# Reading a helical binder against a DUF4214 domain, one swap at a time

The most distinctive feature of this site is an arginine: a long, positively charged side chain on a target helix, with greasy neighbors on either side. A binder here has to satisfy that charge while also covering the oily surface around it. The target is the DUF4214 domain-containing protein from Acidisoma silvae, and the binder is a small helical protein.

Target sequence: MNFNAAQKLVGALYGNILHRDADQDGFNYNVHGLTNNLVSVKEIMYEFFTSEEFFKKFVVNQTPNELSRNLLACFFGASDVVSADLLRVRDNMIKAGLPGVVTALMEDPRFFDRHGSHGVPRYEEKVQILIGA

Starting binder sequence: GPTKEQRRQATKLMVSDRQITEKIIREGRPDREDLKKILAAFEGALEEYKAFLAASDEEIDEEDEEDEEEAIEKAEELIEDIRERIAAKQ

Predicted starting complex, target first:
Amino acid sequence: MNFNAAQKLVGALYGNILHRDADQDGFNYNVHGLTNNLVSVKEIMYEFFTSEEFFKKFVVNQTPNELSRNLLACFFGASDVVSADLLRVRDNMIKAGLPGVVTALMEDPRFFDRHGSHGVPRYEEKVQILIGA
Amino acid sequence: GPTKEQRRQATKLMVSDRQITEKIIREGRPDREDLKKILAAFEGALEEYKAFLAASDEEIDEEDEEDEEEAIEKAEELIEDIRERIAAKQ
Repeated sequence: MNFNAAQKLVGALYGNILHRDADQDGFNYNVHGLTNNLVSVKEIMYEFFTSEEFFKKFVVNQTPNELSRNLLACFFGASDVVSADLLRVRDNMIKAGLPGVVTALMEDPRFFDRHGSHGVPRYEEKVQILIGA
Repeated sequence: GPTKEQRRQATKLMVSDRQITEKIIREGRPDREDLKKILAAFEGALEEYKAFLAASDEEIDEEDEEDEEEAIEKAEELIEDIRERIAAKQ
């Protein structure tokens, strides 16, 4: 990945997933990993969603239903989420945990259709569109 | 009030909420403060479930009643387990 693309992508990883600006050390580390092909875009995105920081900021503060809805809205967009998706994510969470859910969502064609190969989804806790589903 | 199917769905959701919470604790290695937050969220889910069931003024099938009682019992067992984990991390 070229240097300018890596910088933009790393900025989005911190901003969209962790809701903060990258620190200099974290930014340099992740840009280096991408520019030298030490990690793939999927691998680094997985690490951000499964990080201790993501867990402490979001996972521990949400009910399982909220977490499942917010992950679906994050990866596919709130308007494209249906009831069957929620049941599938909840079942996958039981069987494979958050790591398994994140992996499965990245493998779904809807993720690529929405974000492409280098788009970073934005995680939001308060997705109102899924109320009562 | 809620239909029989809505009650059955609520019970399935309560059971899966418990199973997901157990998985999050096992895999996330929450510290003491994380466990307090997880406990608060799960307690809230159980209270909503109980309130949902209490809103019904209809008689329910004996089998559904047993399922609802079991879901509550298992949820309360998890709550006590989380409280014990919090105490153990002092």

All structures and outcomes below are computed by a prediction model; none is measured.

The arginine is target R90. In the starting design, binder D17 forms a salt bridge with it, S16 hydrogen-bonds to it, and L13 both packs against it and bonds to it through its backbone. Binder I20 lies across target P64, R90, M93 and I94. Further along, binder I24 and P30 meet target F55, while D31 and D34 pair with target K56. On the binder's second helix, K37 and I38 rest on target V60. Each step asks what a set of swaps does to the running best, which at first is this starting design.

## Step 1: I to L at position 20, A to I at position 41

Binder I20 packs against target P64, R90, M93 and I94. Binder A41, on the second helix, makes only slight contact with target Q62 and T63. Both swaps keep the side chains nonpolar. Does rearranging the grease help?

Result: predicted affinity falls sharply, and the running best stays as it is. I41 does gain packing on target N61, Q62 and T63, but L20 no longer touches R90, and the hydrogen bonds from L13 and S16 to R90 vanish too. The weakened hold on R90 is the likelier reason, though the two swaps are not tested apart.

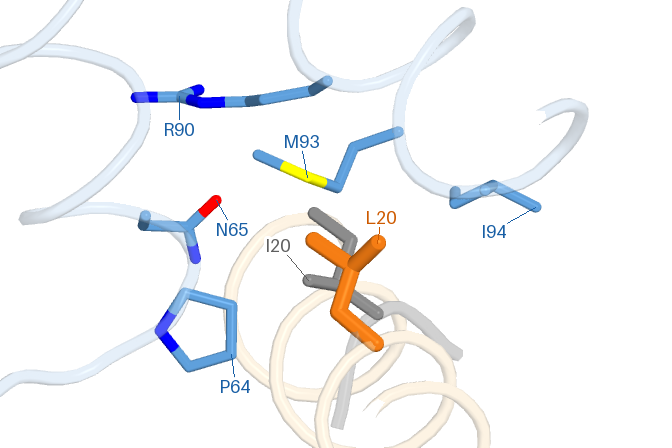
Close-up of I to L at position 20, with the old side chain gray, the new one orange, and target residues P64, N65, R90, M93 and I94 blue. In every panel, a dashed line is a polar contact in that particular model; the text follows the consensus of the predictions, so the two can differ.

## Step 2: L to A at position 13, K to R at position 23, K to R at position 37

Binder L13 packs on target R90 and bonds to it through its backbone. K23 lies against target A96 and G97, and K37 against target V60. Two swaps keep a positive charge; the third trims a side chain to a stub. What is the net effect?

Result: the design is predicted to bind about as well as before, so the running best is unchanged. A13 loses the packing but keeps the backbone bond, which does not depend on the side chain. R23 adds side-chain hydrogen bonds to the backbone of target I94 and K95, and R37 still covers V60. Small gains and losses may simply cancel.

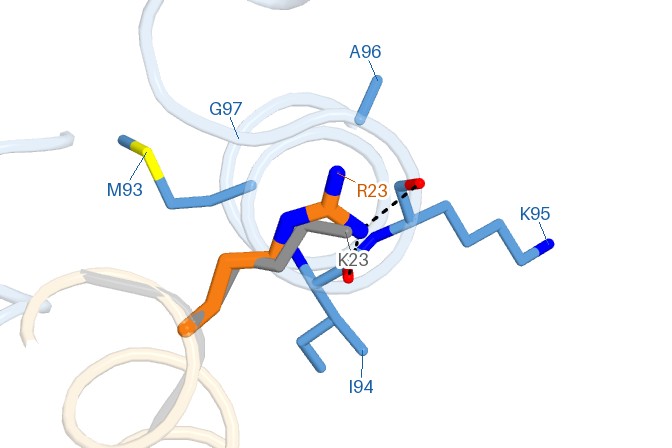
Close-up of K to R at position 23, with target residues M93, I94, K95, A96 and G97.

## Step 3: I to F at position 38, A to R at position 41

Binder I38 packs on target V60, and A41 has only its slight contact with target Q62 and T63. Both swaps bring in larger side chains, one aromatic and one charged. Is there room, and is there anything to hold?

Result: this pair is predicted to improve binding and becomes the running best. F38 now reaches target F55 as well as V60. R41 packs on target N61, Q62 and T63, and its side chain hydrogen-bonds to the backbone of V60 and Q62. L13 loses its contacts with R90, yet the design still comes out ahead. The broader cover on the second helix is a plausible reason, but the credit cannot be divided between the two swaps.

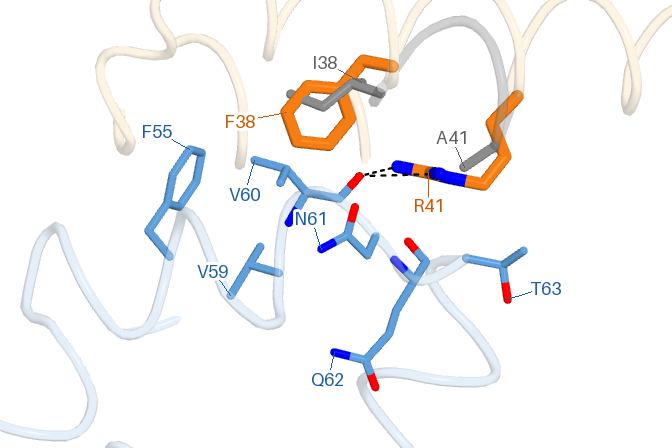
Close-up of A to R at position 41 and I to F at position 38, with target residues F55, V59, V60, N61, Q62 and T63.

## Step 4: R to L at position 41, R to K at position 85

In the running best, binder R41 hydrogen-bonds to the backbone of target V60 and Q62 and packs on N61, Q62 and T63. Binder R85, on the third helix, has no steady contact with the target. Can a purely greasy side chain replace the arginine at 41?

Result: no real change is predicted, and the running best is kept. L41 packs on target N61 and Q62 but makes no hydrogen bonds, and K37 loses its bond to N61. The backbone bond from L13 to R90 returns. Nonpolar packing may make up for the lost polar contacts, since leucine pays less than arginine to shed water.

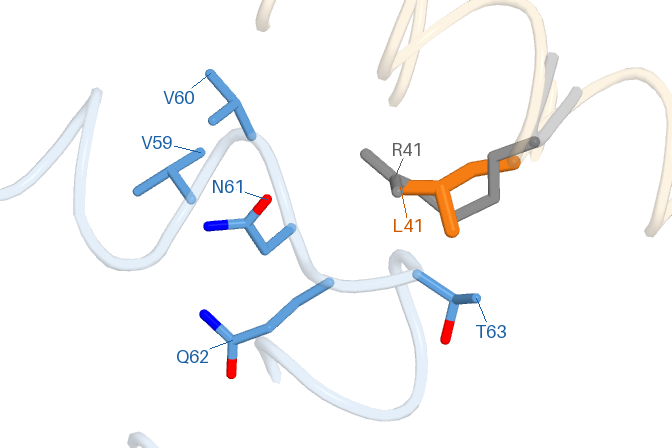
Close-up of R to L at position 41, with target residues V59, V60, N61, Q62 and T63.

## Step 5: K to W at position 23, P to F at position 30

Binder K23 packs on target A96 and G97, and P30 packs on target F55. Both swaps introduce large aromatic rings at the edge of the site. Do they find surface to cover?

Result: the variant is a far poorer predicted binder and is not carried forward. The model does not settle on a trustworthy arrangement of the two proteins, so no new contacts can be read. The bulk of two added rings may be hard to fit, but which one does the harm is unknown.

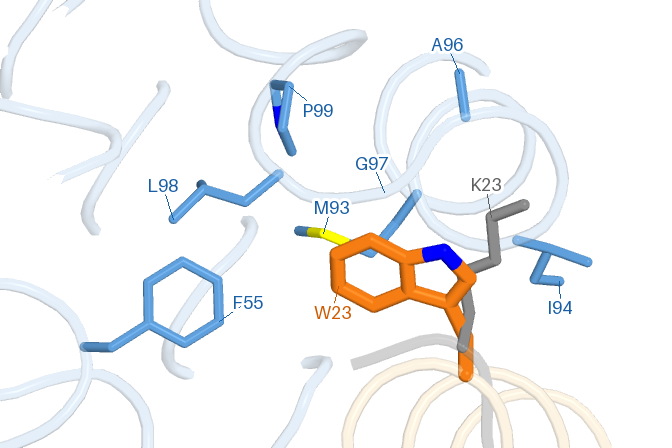
Close-up of K to W at position 23, with target residues F55, M93, I94, A96, G97, L98 and P99.

## Step 6: R to K at position 29, K to L at position 36, F to L at position 52

None of these binder residues has a steady contact with the target: R29 sits in the loop between the first two helices, and K36 and F52 are on the second helix. Can changes away from the interface still matter?

Result: predicted affinity holds level, and the running best remains. The new side chains also make no steady contact with the target, which fits the flat outcome.

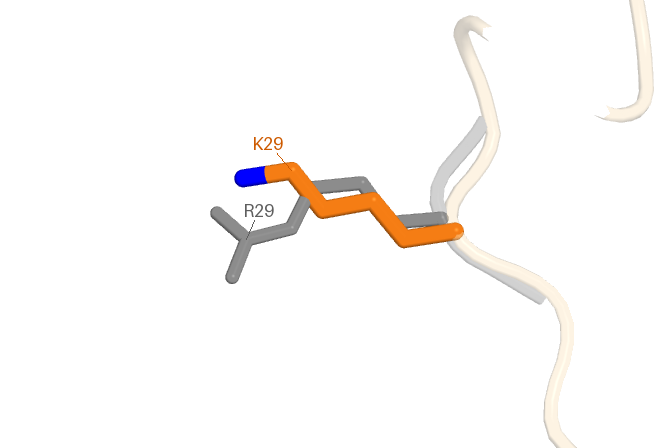
Close-up of R to K at position 29, where no target residue is close enough to be drawn.

## Step 7: D to P at position 17, I to V at position 20

Binder D17 forms a salt bridge with target R90 and packs on P64. I20 covers P64, R90, M93 and I94. One swap removes a charge in the middle of a helix; the other shortens a greasy side chain. How much does the site tolerate?

Result: the pair is predicted to impair binding severely, and the running best stands. No dependable placement of the binder emerges. Proline cannot pair with R90 and is a poor fit inside a helix, so it is a likely culprit, though V20 may contribute.

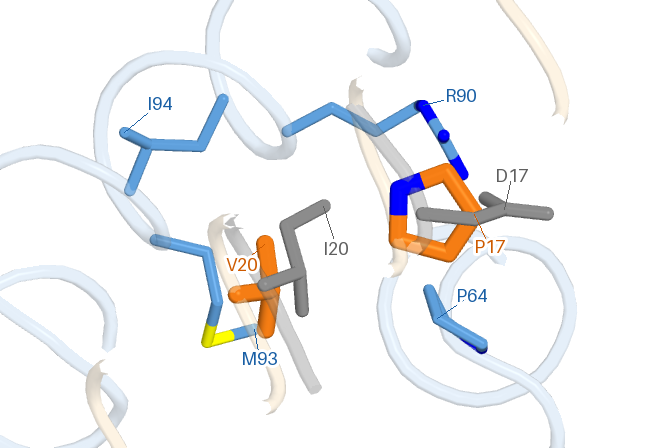
Close-up of I to V at position 20 and D to P at position 17, the variant laid onto the earlier design's pose, with target residues P64, R90, M93 and I94.

## Step 8: D to E at position 34, R to A at position 41

Binder D34 forms a salt bridge with target K56 and packs on V60. R41 still has its hydrogen bonds to the backbone of V60 and Q62 and its packing on N61, Q62 and T63. The first swap keeps the acid but lengthens it; the second removes nearly the whole side chain. Which features survive?

Result: predicted affinity drops steeply, so the swaps are dropped. E34 keeps both the salt bridge and the packing, while A41 has no steady contact with the target. The bare patch around position 41 is the visible loss and the likelier reason, although the longer acid is not cleared.

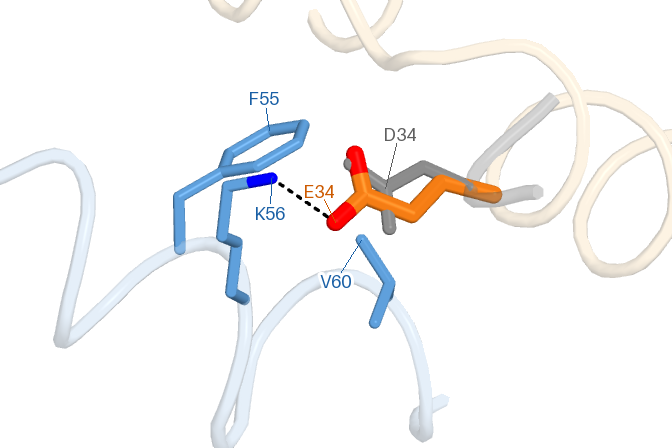
Close-up of D to E at position 34, with target residues F55, K56 and V60.

## Step 9: E to A at position 5, S to F at position 16

Binder E5 does not touch the target steadily. S16 is small and polar, and hydrogen-bonds to target R90. Would a large aromatic ring do more at position 16?

Result: a much poorer predicted binder, despite more packing; the running best is unchanged. F16 spreads over target P64, N65, R90, M93 and I94. But its own bond to R90 is gone, D17 loses its salt bridge there, and I20 no longer touches R90. The likely lesson is that added grease does not repay the loss of polar partners for a charged arginine.

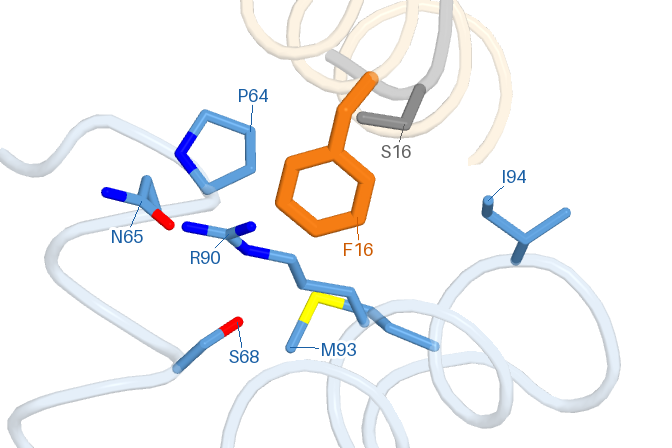
Close-up of S to F at position 16, with target residues P64, N65, S68, R90, M93 and I94.

## Step 10: G to M at position 28, K to E at position 37

Binder G28, near the end of the first helix, only grazes target F55. K37 packs on target V60 and hydrogen-bonds to N61. One swap adds a long greasy chain, and the other reverses a charge. Does the extra reach help?

Result: predicted affinity falls a long way, and neither swap is kept. M28 does pack on F55, and E37 still covers V60, but the bond to N61 is gone and I24 loses its contact with target V59. These contacts do not fully explain so large a fall: the N61 bond also disappears in step 4, at no predicted cost.

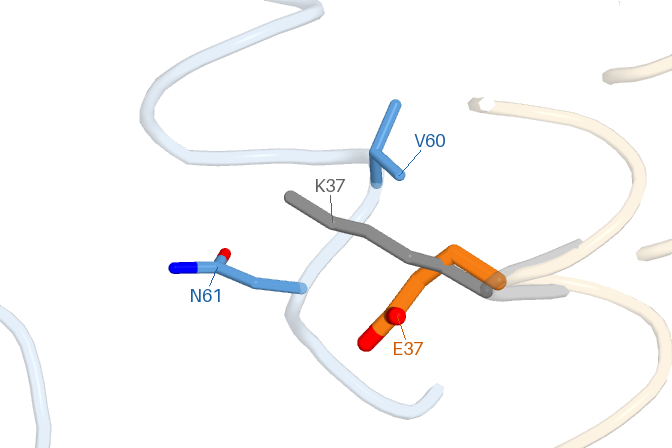
Close-up of K to E at position 37, with target residues V60 and N61.

## Step 11: R to L at position 41, A to L at position 45, R to K at position 85

Two of these swaps repeat step 4: R41, with its polar and packing contacts, becomes leucine, and R85, which touches nothing steadily, becomes lysine. The addition is at binder A45, further along the second helix, which has no steady contact with the target. What does a leucine there bring?

Result: the trio is a better predicted binder and becomes the running best. L41 packs on target N61 and Q62, and L45 now packs on T63. Because the other two swaps alone make no real difference, the gain points to L45, at least alongside them. A greasy side chain in place of a small one probably covers a little more surface.

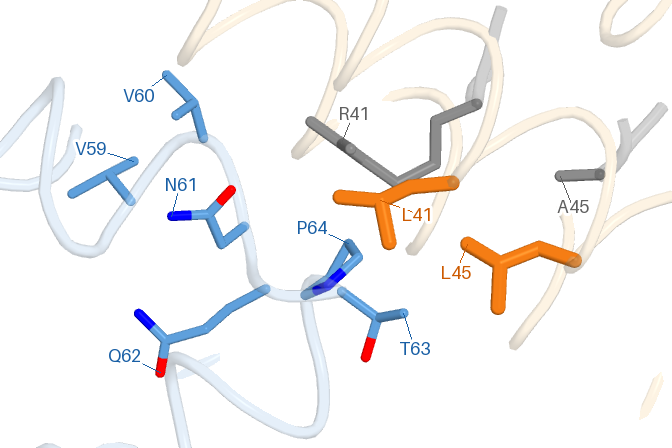
Close-up of R to L at position 41 and A to L at position 45, with target residues V59, V60, N61, Q62, T63 and P64.

## Step 12: E to S at position 27, D to L at position 34

Binder E27 lightly brushes target A96, G97, L98 and P99. D34 forms its salt bridge with target K56 and packs on V60. Leucine at 34 trades charge for grease. Is that a fair exchange?

Result: the variant is predicted to bind less well, and the running best stays. L34 packs on target F55, K56 and V60, but its salt bridge is gone, and so is the one between D31 and K56. P30 also leaves F55, and S27 touches nothing steadily. Losing acids opposite a lysine is the likely cost, with some doubt because E27 changes too.

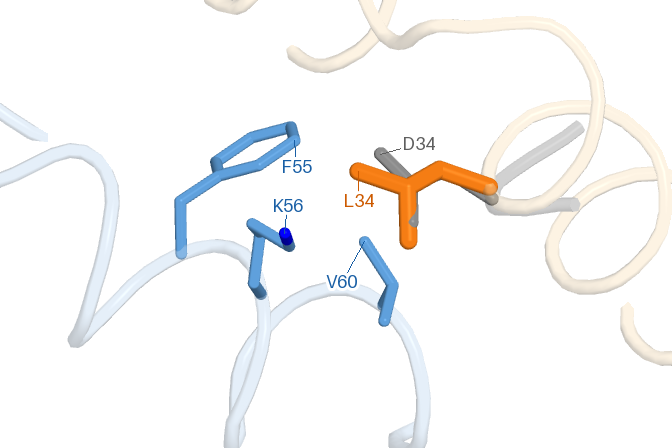
Close-up of D to L at position 34, with target residues F55, K56 and V60.

## Step 13: D to T at position 34, A to G at position 51

Binder D34 again offers its salt bridge to target K56 and its packing on V60. A51 has no steady contact with the target. Can a small, uncharged polar side chain stand in for the acid?

Result: predicted affinity falls, and the swaps are set aside. T34 still packs on V60 but cannot form a salt bridge with K56. P30 loses F55, and K37 loses V60. The missing charge is a reasonable explanation, though glycine at 51 could also loosen the helix.

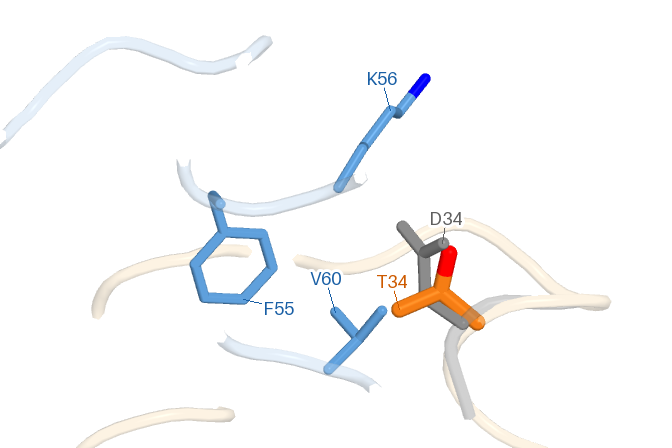
Close-up of D to T at position 34, with target residues F55, K56 and V60.

## Step 14: K to I at position 23, P to M at position 30, L to H at position 41

Binder K23 packs on target A96 and G97, P30 on F55, and L41 on N61 and Q62. These swaps alter three separate parts of the interface. Does it hold together?

Result: binding is predicted to be much weaker, and the running best is retained. I23 has only faint contact with target M93, I94 and G97. M30 still packs on F55, and H41 keeps N61 but not Q62. K37 regains its bond to N61, while F38 loses F55. Thinner nonpolar cover probably contributes, but the blame cannot be divided among the three.

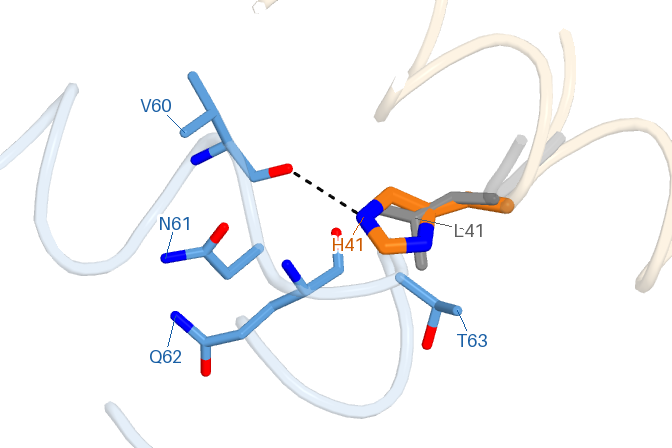
Close-up of L to H at position 41, with target residues V60, N61, Q62 and T63.

## Step 15: D to W at position 17, E to R at position 48

Binder D17 packs on target P64 and forms the salt bridge with R90. E48 has no steady contact with the target. Can a big aromatic ring replace the acid facing the arginine?

Result: predicted affinity collapses, and the running best is untouched. The model gives no reliable arrangement, so W17's contacts are unknown. Tryptophan carries no negative charge to answer R90, which is a likely reason, though E48 also changes.

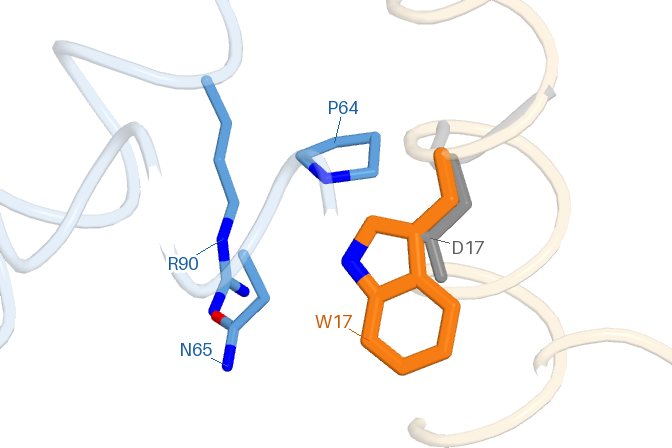
Close-up of D to W at position 17, with target residues P64, N65 and R90.

## Step 16: D to Q at position 17, L to I at position 45

Glutamine is polar like aspartate but uncharged, so this swap probes binder D17's salt bridge with target R90 more gently. L45, which packs on target T63, becomes a differently branched side chain of the same size. Is polarity enough at 17?

Result: the design is predicted to be far worse, and the running best remains. Once more, no trustworthy pose results. The missing charge at 17 is the likelier cause, since the swap at 45 is mild, but the two are not separated.

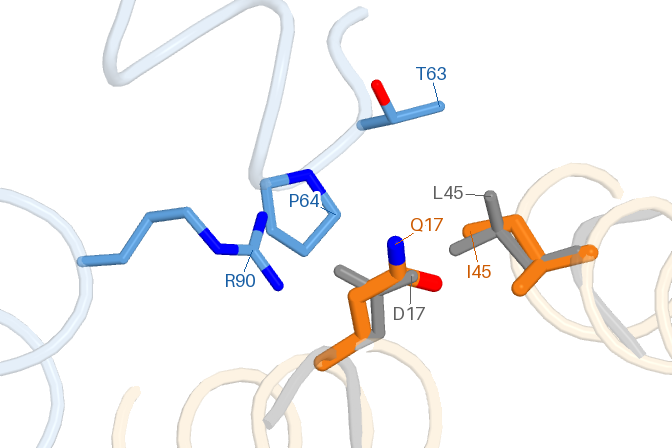
Close-up of D to Q at position 17 and L to I at position 45, the variant laid onto the earlier design's pose, with target residues T63, P64 and R90.

## Step 17: L to F at position 13, S to T at position 16

In the running best, binder L13 only skims target R90, while S16 hydrogen-bonds to it. Phenylalanine adds bulk at 13; threonine keeps the hydroxyl group at 16 and adds a methyl. Do the additions count?

Result: predicted binding is essentially unchanged, so the running best is kept. F13 packs on target N65, L87 and R90 and bonds to R90 through its backbone. T16 keeps the bond to R90 and also packs on I94. The contacts do not explain why this extra cover brings no gain.

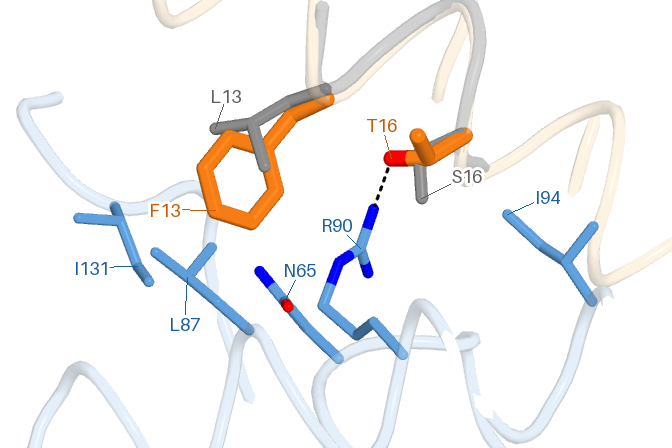
Close-up of L to F at position 13 and S to T at position 16, with target residues N65, L87, R90, I94 and I131.

## The overall best

The best design is the one reached in step 11. It differs from the start by F at 38, L at 41, L at 45 and K at 85, and it is predicted to bind better than the starting design, with a confidently modelled interface.

Final binder sequence: GPTKEQRRQATKLMVSDRQITEKIIREGRPDREDLKKFLALFEGLLEEYKAFLAASDEEIDEEDEEDEEEAIEKAEELIEDIREKIAAKQ

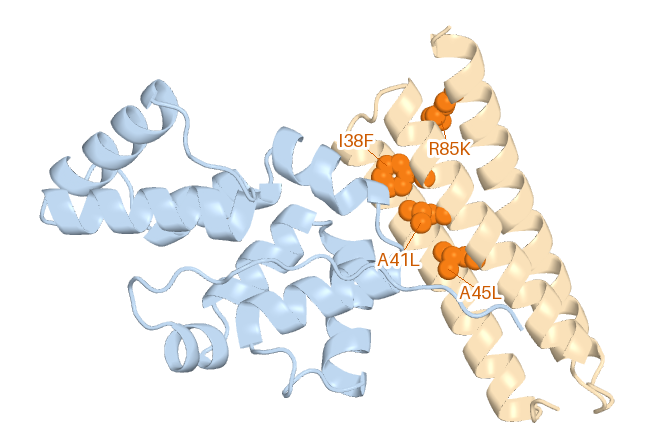
The whole final complex, target pale blue and binder pale orange, with the side chains that differ from the start shown as orange spheres.

## What this target wants from a binder

The predictions favor an acid at binder position 17, facing target R90. Proline, tryptophan and glutamine all fare far worse there, though each arrives with another swap. Next to it, position 16 favors a small side chain with a hydroxyl: threonine is tolerated in place of serine, while phenylalanine coincides with a large loss. Isoleucine at 20 looks worth keeping, since both leucine and valine appear in much poorer designs, again in company. Position 13 is forgiving.

Opposite target K56, aspartate at 34 is favored. Leucine and threonine lose the salt bridge and are predicted to be worse; glutamate keeps it, but its one test is clouded by the change at 41.

Along target V60 to T63, the second helix favors side chains with reach. Phenylalanine at 38 belongs to an improved pair, arginine and leucine at 41 perform alike, and leucine at 45 has the clearest individual support. Alanine or histidine at 41 appears only in much weaker designs.

At the edge, positions 23 and 37 accept arginine in place of lysine. Tryptophan or isoleucine at 23, and glutamate at 37, occur only in far poorer combinations. Above all, the predictions advise against buying extra greasy contact with the charges that answer R90 and K56.